Fitting a minibinder to a bacterial DNA glycosylase

A protein surface that mixes exposed hydrocarbon, loop backbone and charges of both signs poses an awkward chemical problem: a binder must cover the greasy parts without stranding polar groups away from water. Such a site was the subject here, on a putative bacterial 3-methyladenine DNA glycosylase. Every structure and binding outcome below came from prediction, and none was measured.

The target sequence: MVKSFPLPRSFYDRPTLTVARELIGARLVRILGGVKLVGLITETEAYIGEEDLACHAKAGLTKRTAPMYGPPGHAYVYFTYGNHWMLNAVTEKEGFPAAVLIRAIQPVEGTNVMAERRQGRDTFGPGKLTQAMGIAKSENNADLTESGSPLRIEAGIFVPDSSVTIGVRVGLNSVPEPWKSKPWRFLVKGHVIASRSLAKQSPTNQEIASSGKSPSSQ

The starting binder, a helical protein of 69 residues: QDLFDDDDDDDDLSNDELFIKFYEKLREHAEEYIRKNGKDPNDPKVLERVFRMTAEGWEKFYEKLEKRQ

Predicted structure:
Amino acid sequence: MVKSFPLPRSFYDRPTLTVARELIGARLVRILGGVKLVGLITETEAYIGEEDLACHAKAGLTKRTAPMYGPPGHAYVYFTYGNHWMLNAVTEKEGFPAAVLIRAIQPVEGTNVMAERRQGRDTFGPGKLTQAMGIAKSENNADLTESGSPLRIEAGIFVPDSSVTIGVRVGLNSVPEPWKSKPWRFLVKGHVIASRSLAKQSPTNQEIASSGKSPSSQ
Amino acid sequence: QDLFDDDDDDDDLSNDELFIKFYEKLREHAEEYIRKNGKDPNDPKVLERVFRMTAEGWEKFYEKLEKRQ
Repeated sequence: MVKSFPLPRSFYDRPTLTVARELIGARLVRILGGVKLVGLITETEAYIGEEDLACHAKAGLTKRTAPMYGPPGHAYVYFTYGNHWMLNAVTEKEGFPAAVLIRAIQPVEGTNVMAERRQGRDTFGPGKLTQAMGIAKSENNADLTESGSPLRIEAGIFVPDSSVTIGVRVGLNSVPEPWKSKPWRFLVKGHVIASRSLAKQSPTNQEIASSGKSPSSQ
Repeated sequence: QDLFDDDDDDDDLSNDELFIKFYEKLREHAEEYIRKNGKDPNDPKVLERVFRMTAEGWEKFYEKLEKRQ
């Protein structure tokens, strides 16, 4: 196993769109019950400032939004309609409310645990990935940059611009323009990461590979 | 470009600054490889090389950081 470090606070203390784009391909890491779960991030959205009418920060600083105004590199986790937990990484300098919503992962380590939690269903959705990784209220305001944190993001693979679609954020039908149509969503095209998550060497990954499970073909 | 060449200025950088510097170099290196070798951005051989190059680069970088500690 390669030893690795969390992305540093200075990574998150950058423009939110830059962070949202560069979190594509990063390793979302969760230690759950002593088991390491890892997913490559495949879809993100940016939410930027009190002026963004799609952002929770449009309500200003509240008990709920307080993590967004705090130091960058912290998790902002909230419960939403339909019984889903949503995971965000806080960005930009303290005092400016901004975050990147993590919307999808490709499981690469601890895949049997995530599959059991999902009853064999996918992790391409913000509520799906948090169910797969056991992310909920207790992870709110966790420091993603802290060494040994049971929730963190590590450097992963580089996904080139040609493999990333930029589009509008999901679920904003009631949000007025121009915020509804901002091109602030990043998505890995097709099956690029699934076919390229090749060298995962954990007991979990070895067990899945020996059972005949294979990456998606192109 | 050799991503693993020691730069004399690296000793003056914090681990965070060194991380960002290497991350930017790695991204530039990967984009250059794709420009030279991949007219089809979905060519699986080009993408596999980029993914492996990226993973190997991070492994070597983390080893360098551990030696600084």

Each mutant was built from, and compared with, the best design so far, called the reference. Substituted positions always belong to the binder.

The first mutant changed I to L at position 20 and Y to E at position 62. I20 had rested on target F11, and Y62 on target F5. Predicted affinity increased, and this became the reference. The binder shifted, placing L20 against target R14, while E62 kept the F5 contact and formed a salt bridge with target K3. That charge pair plausibly helped, although neither substitution was tested alone.

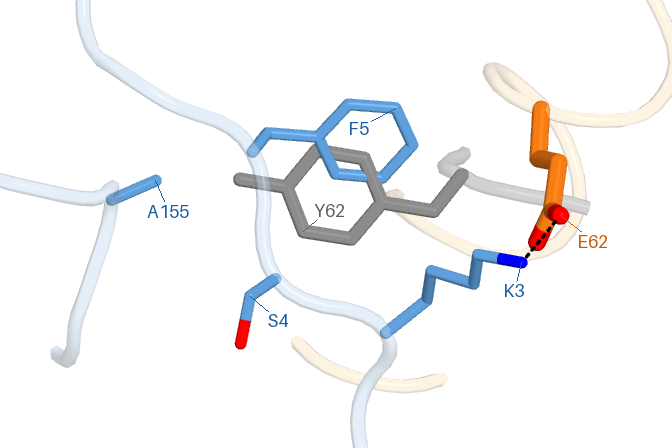
Y to E at position 62, with the old side chain gray, the new one orange, and target K3, S4, F5 and A155 blue. Here and below, any dashes link polar atoms that lie close in one sampled model; the text counts only contacts that most of the models share.

Next came F to E at position 51 with E to I at position 62. F51 had lain against target I157 and S197, and E62 against target K3 and F5. The pair was predicted to be severely damaging, and no reliable binding arrangement emerged. Putting a carboxylate beside hydrocarbon and removing a salt bridge could each have been costly.

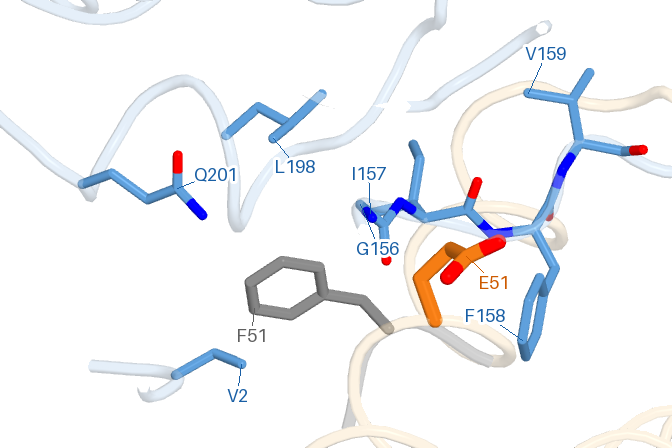
F to E at position 51, overlaid on the reference pose near target I157, F158 and V159.

Another mutant combined I to E at position 34, which had covered target P160, with L to F at position 65, which had only grazed target F5. Computed binding went down sharply, and the binder could not be placed with confidence. A proline ring offers a charge no partner, which may explain the loss, though the bulkier F65 might also have contributed.

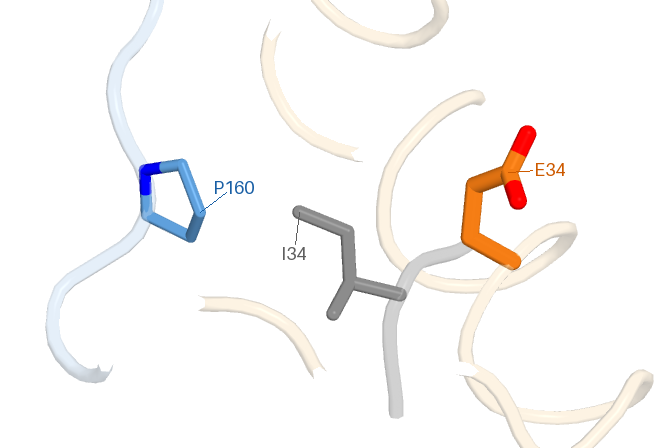
I to E at position 34, overlaid on the reference pose beside target P160.

N to D at position 42 altered a loop residue that had hydrogen-bonded to target S163. The substitution was predicted to be neutral and was not kept. D42 made no lasting contact with the target, suggesting that this exposed hydrogen bond had been worth little.

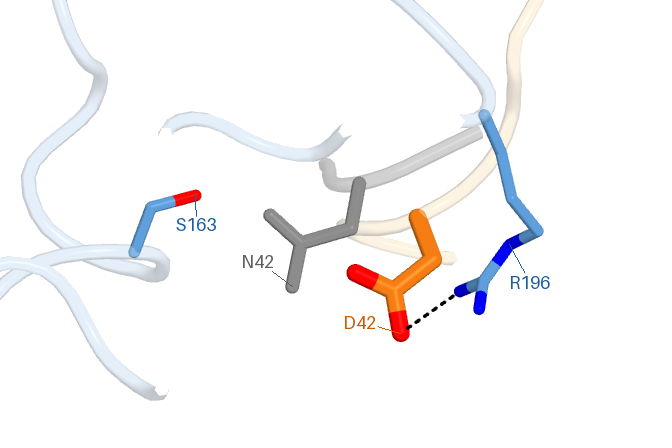
N to D at position 42, with target S163 and R196.

F to Y at position 51 added a hydroxyl to the ring that touched target I157 and S197. This was predicted to be tolerated, without a gain, so the reference stood. Y51 still leaned on I157, and preserving the aromatic surface was probably enough.

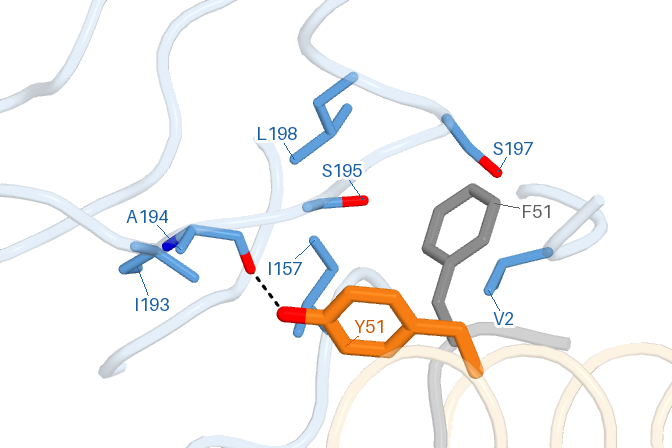
F to Y at position 51, among target I157, I193, S195 and S197.

T to Q at position 54 replaced a residue that scarcely reached target G156 and F158. The substitution was expected to help, and the mutant became the reference. Q54 lay against F158 and hydrogen-bonded to its backbone. The longer side chain apparently spanned the gap, bringing an amide to an exposed peptide group.

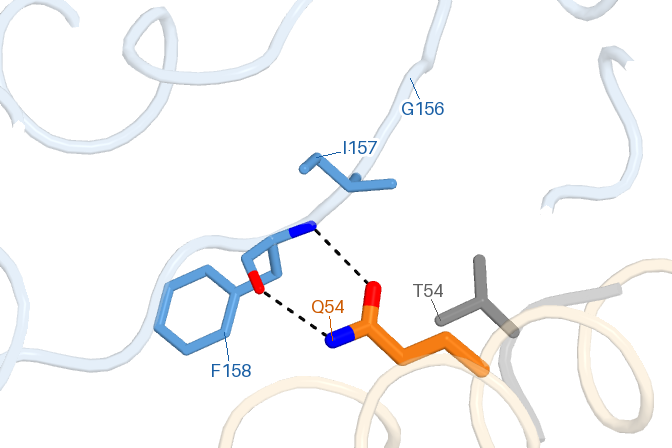
T to Q at position 54, with target G156, I157 and F158.

A to E at position 55 was then paired with W to T at position 58. A55 had brushed target Q201, while W58 had covered target F5 and A155. The combination was predicted to be strongly deleterious, leaving no trustworthy model of the complex. Losing the large indole was one possible cause and adding a charge another.

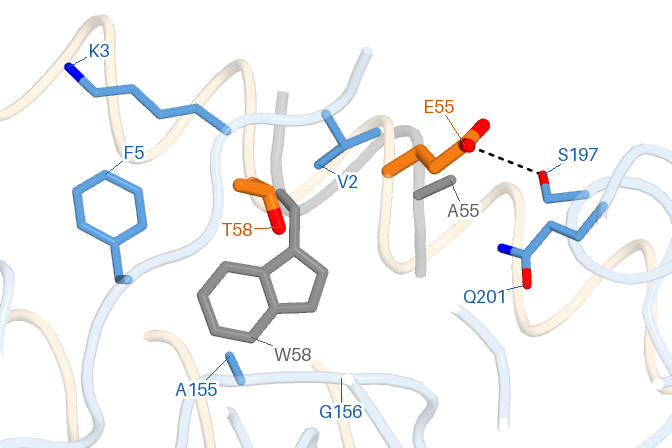
A to E at position 55 and W to T at position 58, near target F5, A155, G156 and Q201.

W to T at position 58 was also tried with K to A at position 36, where the lysine had no regular target partner. Predicted affinity was essentially unchanged, and the reference stayed. A36 likewise remained out of contact. In a shifted pose, T58 touched target A155 and hydrogen-bonded to the backbone of target G156, while binder F19 picked up target F5. These contacts may have compensated, so losing tryptophan did not by itself explain the preceding failure.

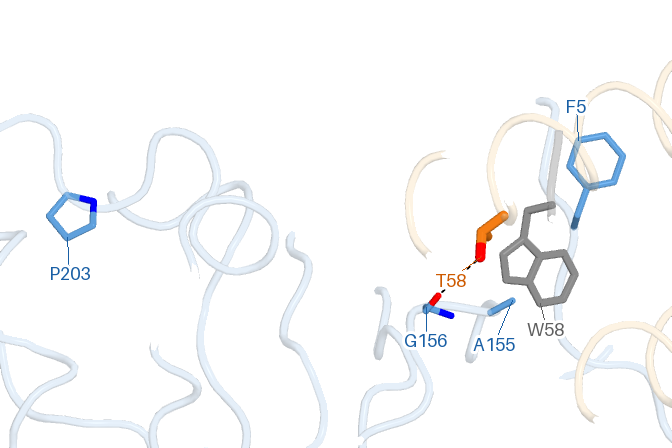
W to T at position 58, with target F5, A155 and G156.

The following mutant changed F to Q at position 19 and E to F at position 48. F19 had sat on target L7 and P8, and E48 had hydrogen-bonded to target S197. Together they were expected to hurt. The binder moved, Q19 retained only P8, and F48 hardly met target S197 and K200. Each position had given up an interaction suited to its chemistry, so either could have been responsible.

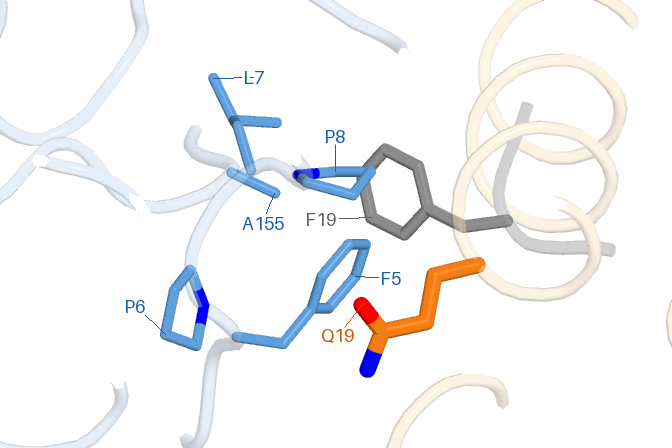
F to Q at position 19, beside target F5, L7 and P8.

N to D at position 42 returned alongside L to V at position 47. In this reference N42 only skimmed target H191, whereas L47 pressed on target P160. Computed binding went down steeply. D42 just reached target S163, and V47 lost steady contact altogether. Since D42 alone had been neutral in an earlier reference, the shortened side chain at 47 was the likelier cause.

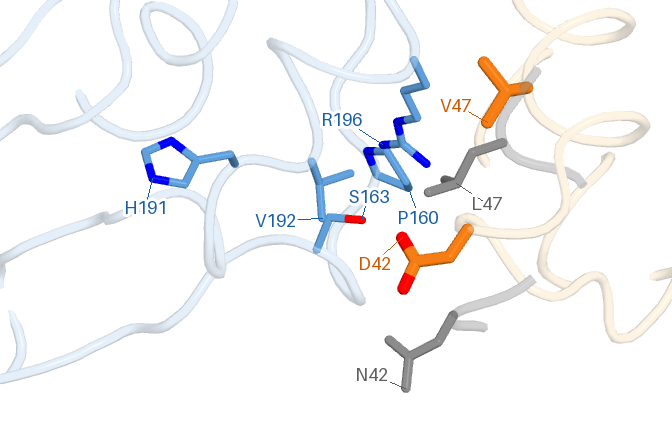
L to V at position 47 and N to D at position 42, with target P160, S163 and H191.

A to L at position 30 was combined with A to E at position 55. A30 had touched target F158, and A55 had lain at the fringe of target Q201. This pair was predicted to be advantageous and became the reference. The pose shifted, with L30 on F158 and E55 in a salt bridge with target R196; binder F19 also gained target F5. A larger nonpolar side chain and a complementary charge both made sense, but their shares could not be separated. Evidently E55 was acceptable in this setting, with W58 present.

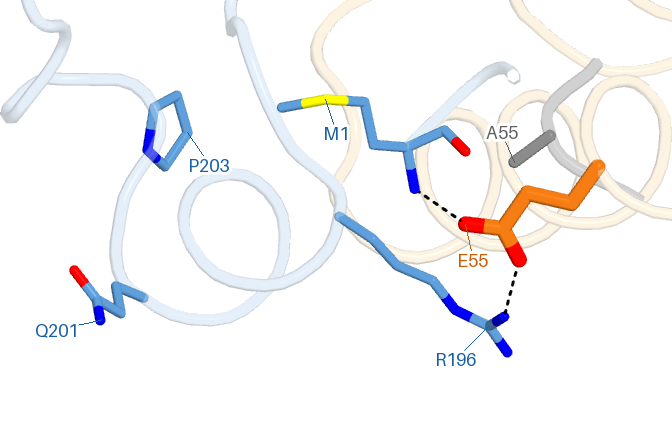
A to E at position 55, near target R196, Q201 and P203.

Then came F to A at position 19 with R to E at position 52. F19 now spanned target F5, L7 and P8, and R52 sat near the like charge of target R196. Predicted affinity decreased. E52 formed a salt bridge with R196, but A19 touched only P8, so lost hydrophobic coverage seemed to outweigh the improved charge pairing.

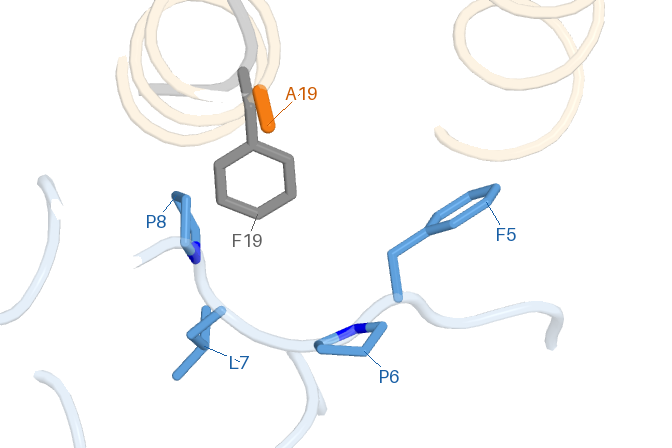
F to A at position 19, with target F5, P6, L7 and P8.

E to I at position 24 was tested with P to A at position 41. E24 had paired with target R14 while lying close to the acidic target E22, and P41 had touched target P160. Computed binding held about level, and neither was kept. I24 made only glancing contact with R14, as did A41 with target S162. Removing an attraction and a repulsion together may have canceled out.

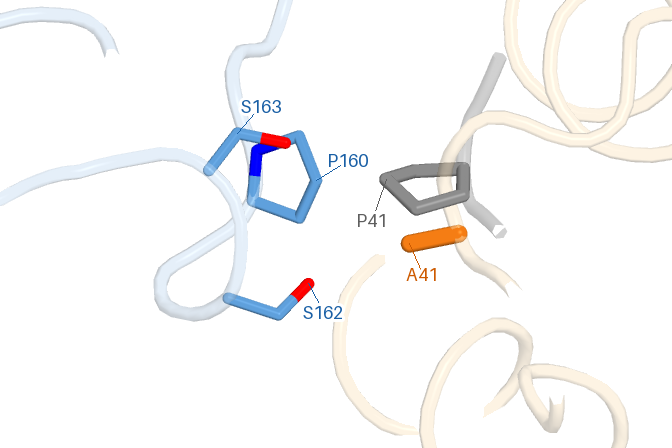
P to A at position 41, near target P160, S162 and S163.

On its own, F to A at position 19 removed the ring from target F5, L7 and P8. It was predicted to be deleterious. The binder shifted and A19 again held only P8. This isolated the cost of the substitution and supported the inference that the patch needed a large hydrophobic partner.

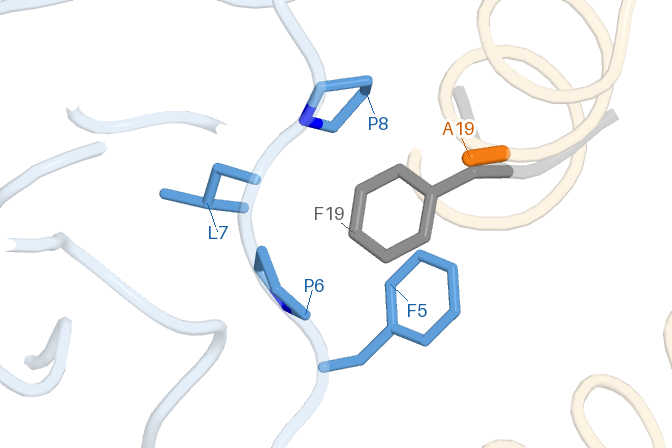
The single substitution of F to A at position 19, beside target F5, L7 and P8.

Y to I at position 23 accompanied I to V at position 34. Y23 had rested on target F11, and I34 on target P160. Computed binding went down. V34 kept P160, but I23 left F11 and only brushed target L7 and E22, making position 23 the more likely source of the loss.

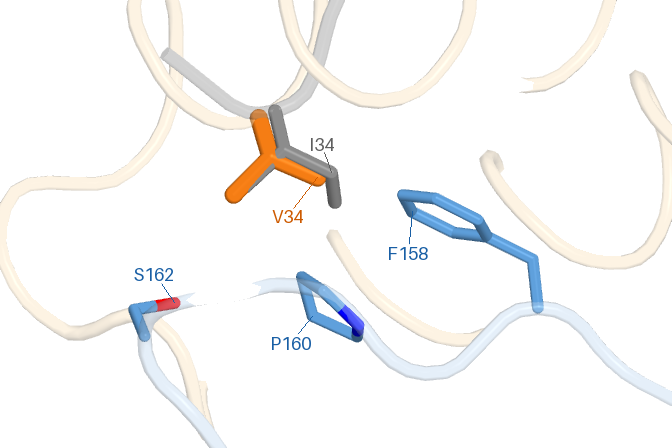
I to V at position 34, with target F158, P160 and S162.

Y to I at position 23 was also made alone, replacing the ring that met target F11. It was predicted to be damaging. This time I23 did touch F11, so the contacts only partly explained the result. A branched side chain may have fitted less well than a flat ring, and binder D16 also lost a backbone hydrogen bond to target S10.

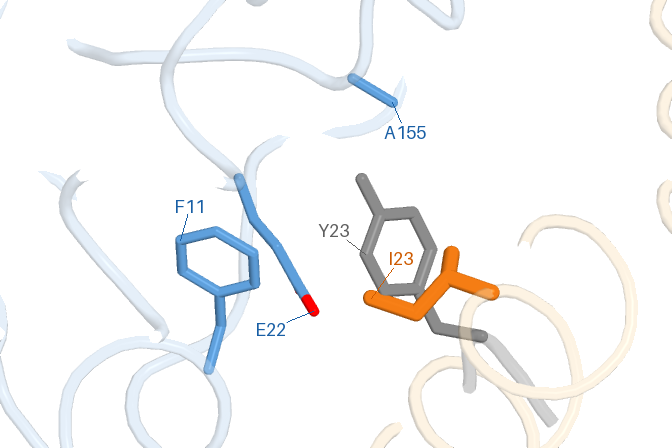
Y to I at position 23, near target F11, E22 and A155.

D to S at position 7, which had no consistent target contact, was joined with R to E at position 52, the arginine near target R196. The mutant was predicted to be neutral and was not adopted. S7 stayed clear of the target, and E52 again bridged to R196. That arginine already paired with binder E48 and E55, so another acid probably added little.

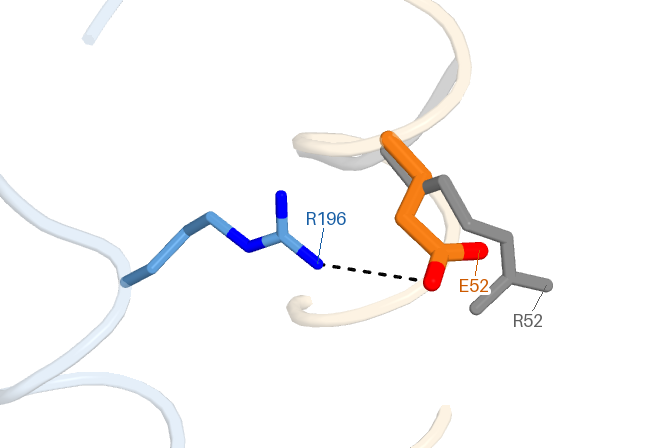
R to E at position 52, beside target R196.

The best design overall carried I to L at position 20, A to L at position 30, T to Q at position 54, A to E at position 55 and Y to E at position 62. Its interface was modelled with confidence, and its predicted binding was far better than that of the starting binder.

Its sequence: QDLFDDDDDDDDLSNDELFLKFYEKLREHLEEYIRKNGKDPNDPKVLERVFRMQEEGWEKFEEKLEKRQ

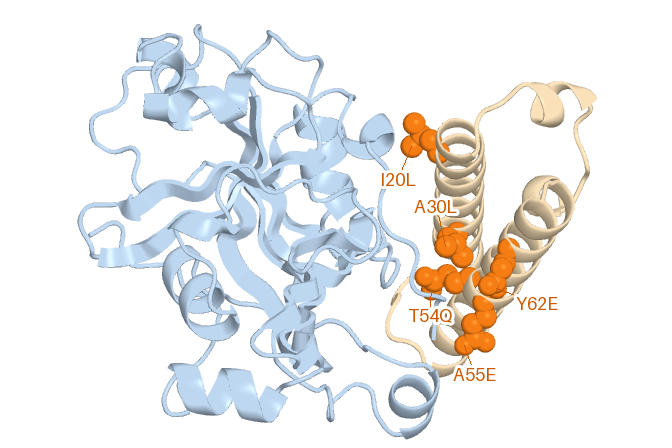
The final complex, with the target pale blue, the binder pale orange, and side chains that differ from the start as orange spheres.

For this target, the predictions favored broad hydrophobic coverage with well-placed polar partners. The clearest preferences were aromatic rings at binder positions 19, over target F5, L7 and P8, and 23, against target F11, together with glutamine at 54 to reach the backbone of target F158. Evidence from paired substitutions also favored leucine at 30 and 47, a nonpolar residue at 34 on target P160, and an aromatic at 51 on target I157, where tyrosine served as well as phenylalanine. Acids at 55 and 62 suited target R196 and K3, although a further salt bridge from position 52 brought no predicted gain. The predictions argued against shrinking the residues at 19, 23 and probably 47, against charges at 34 and 51, and against combining glutamate at 55 with threonine at 58.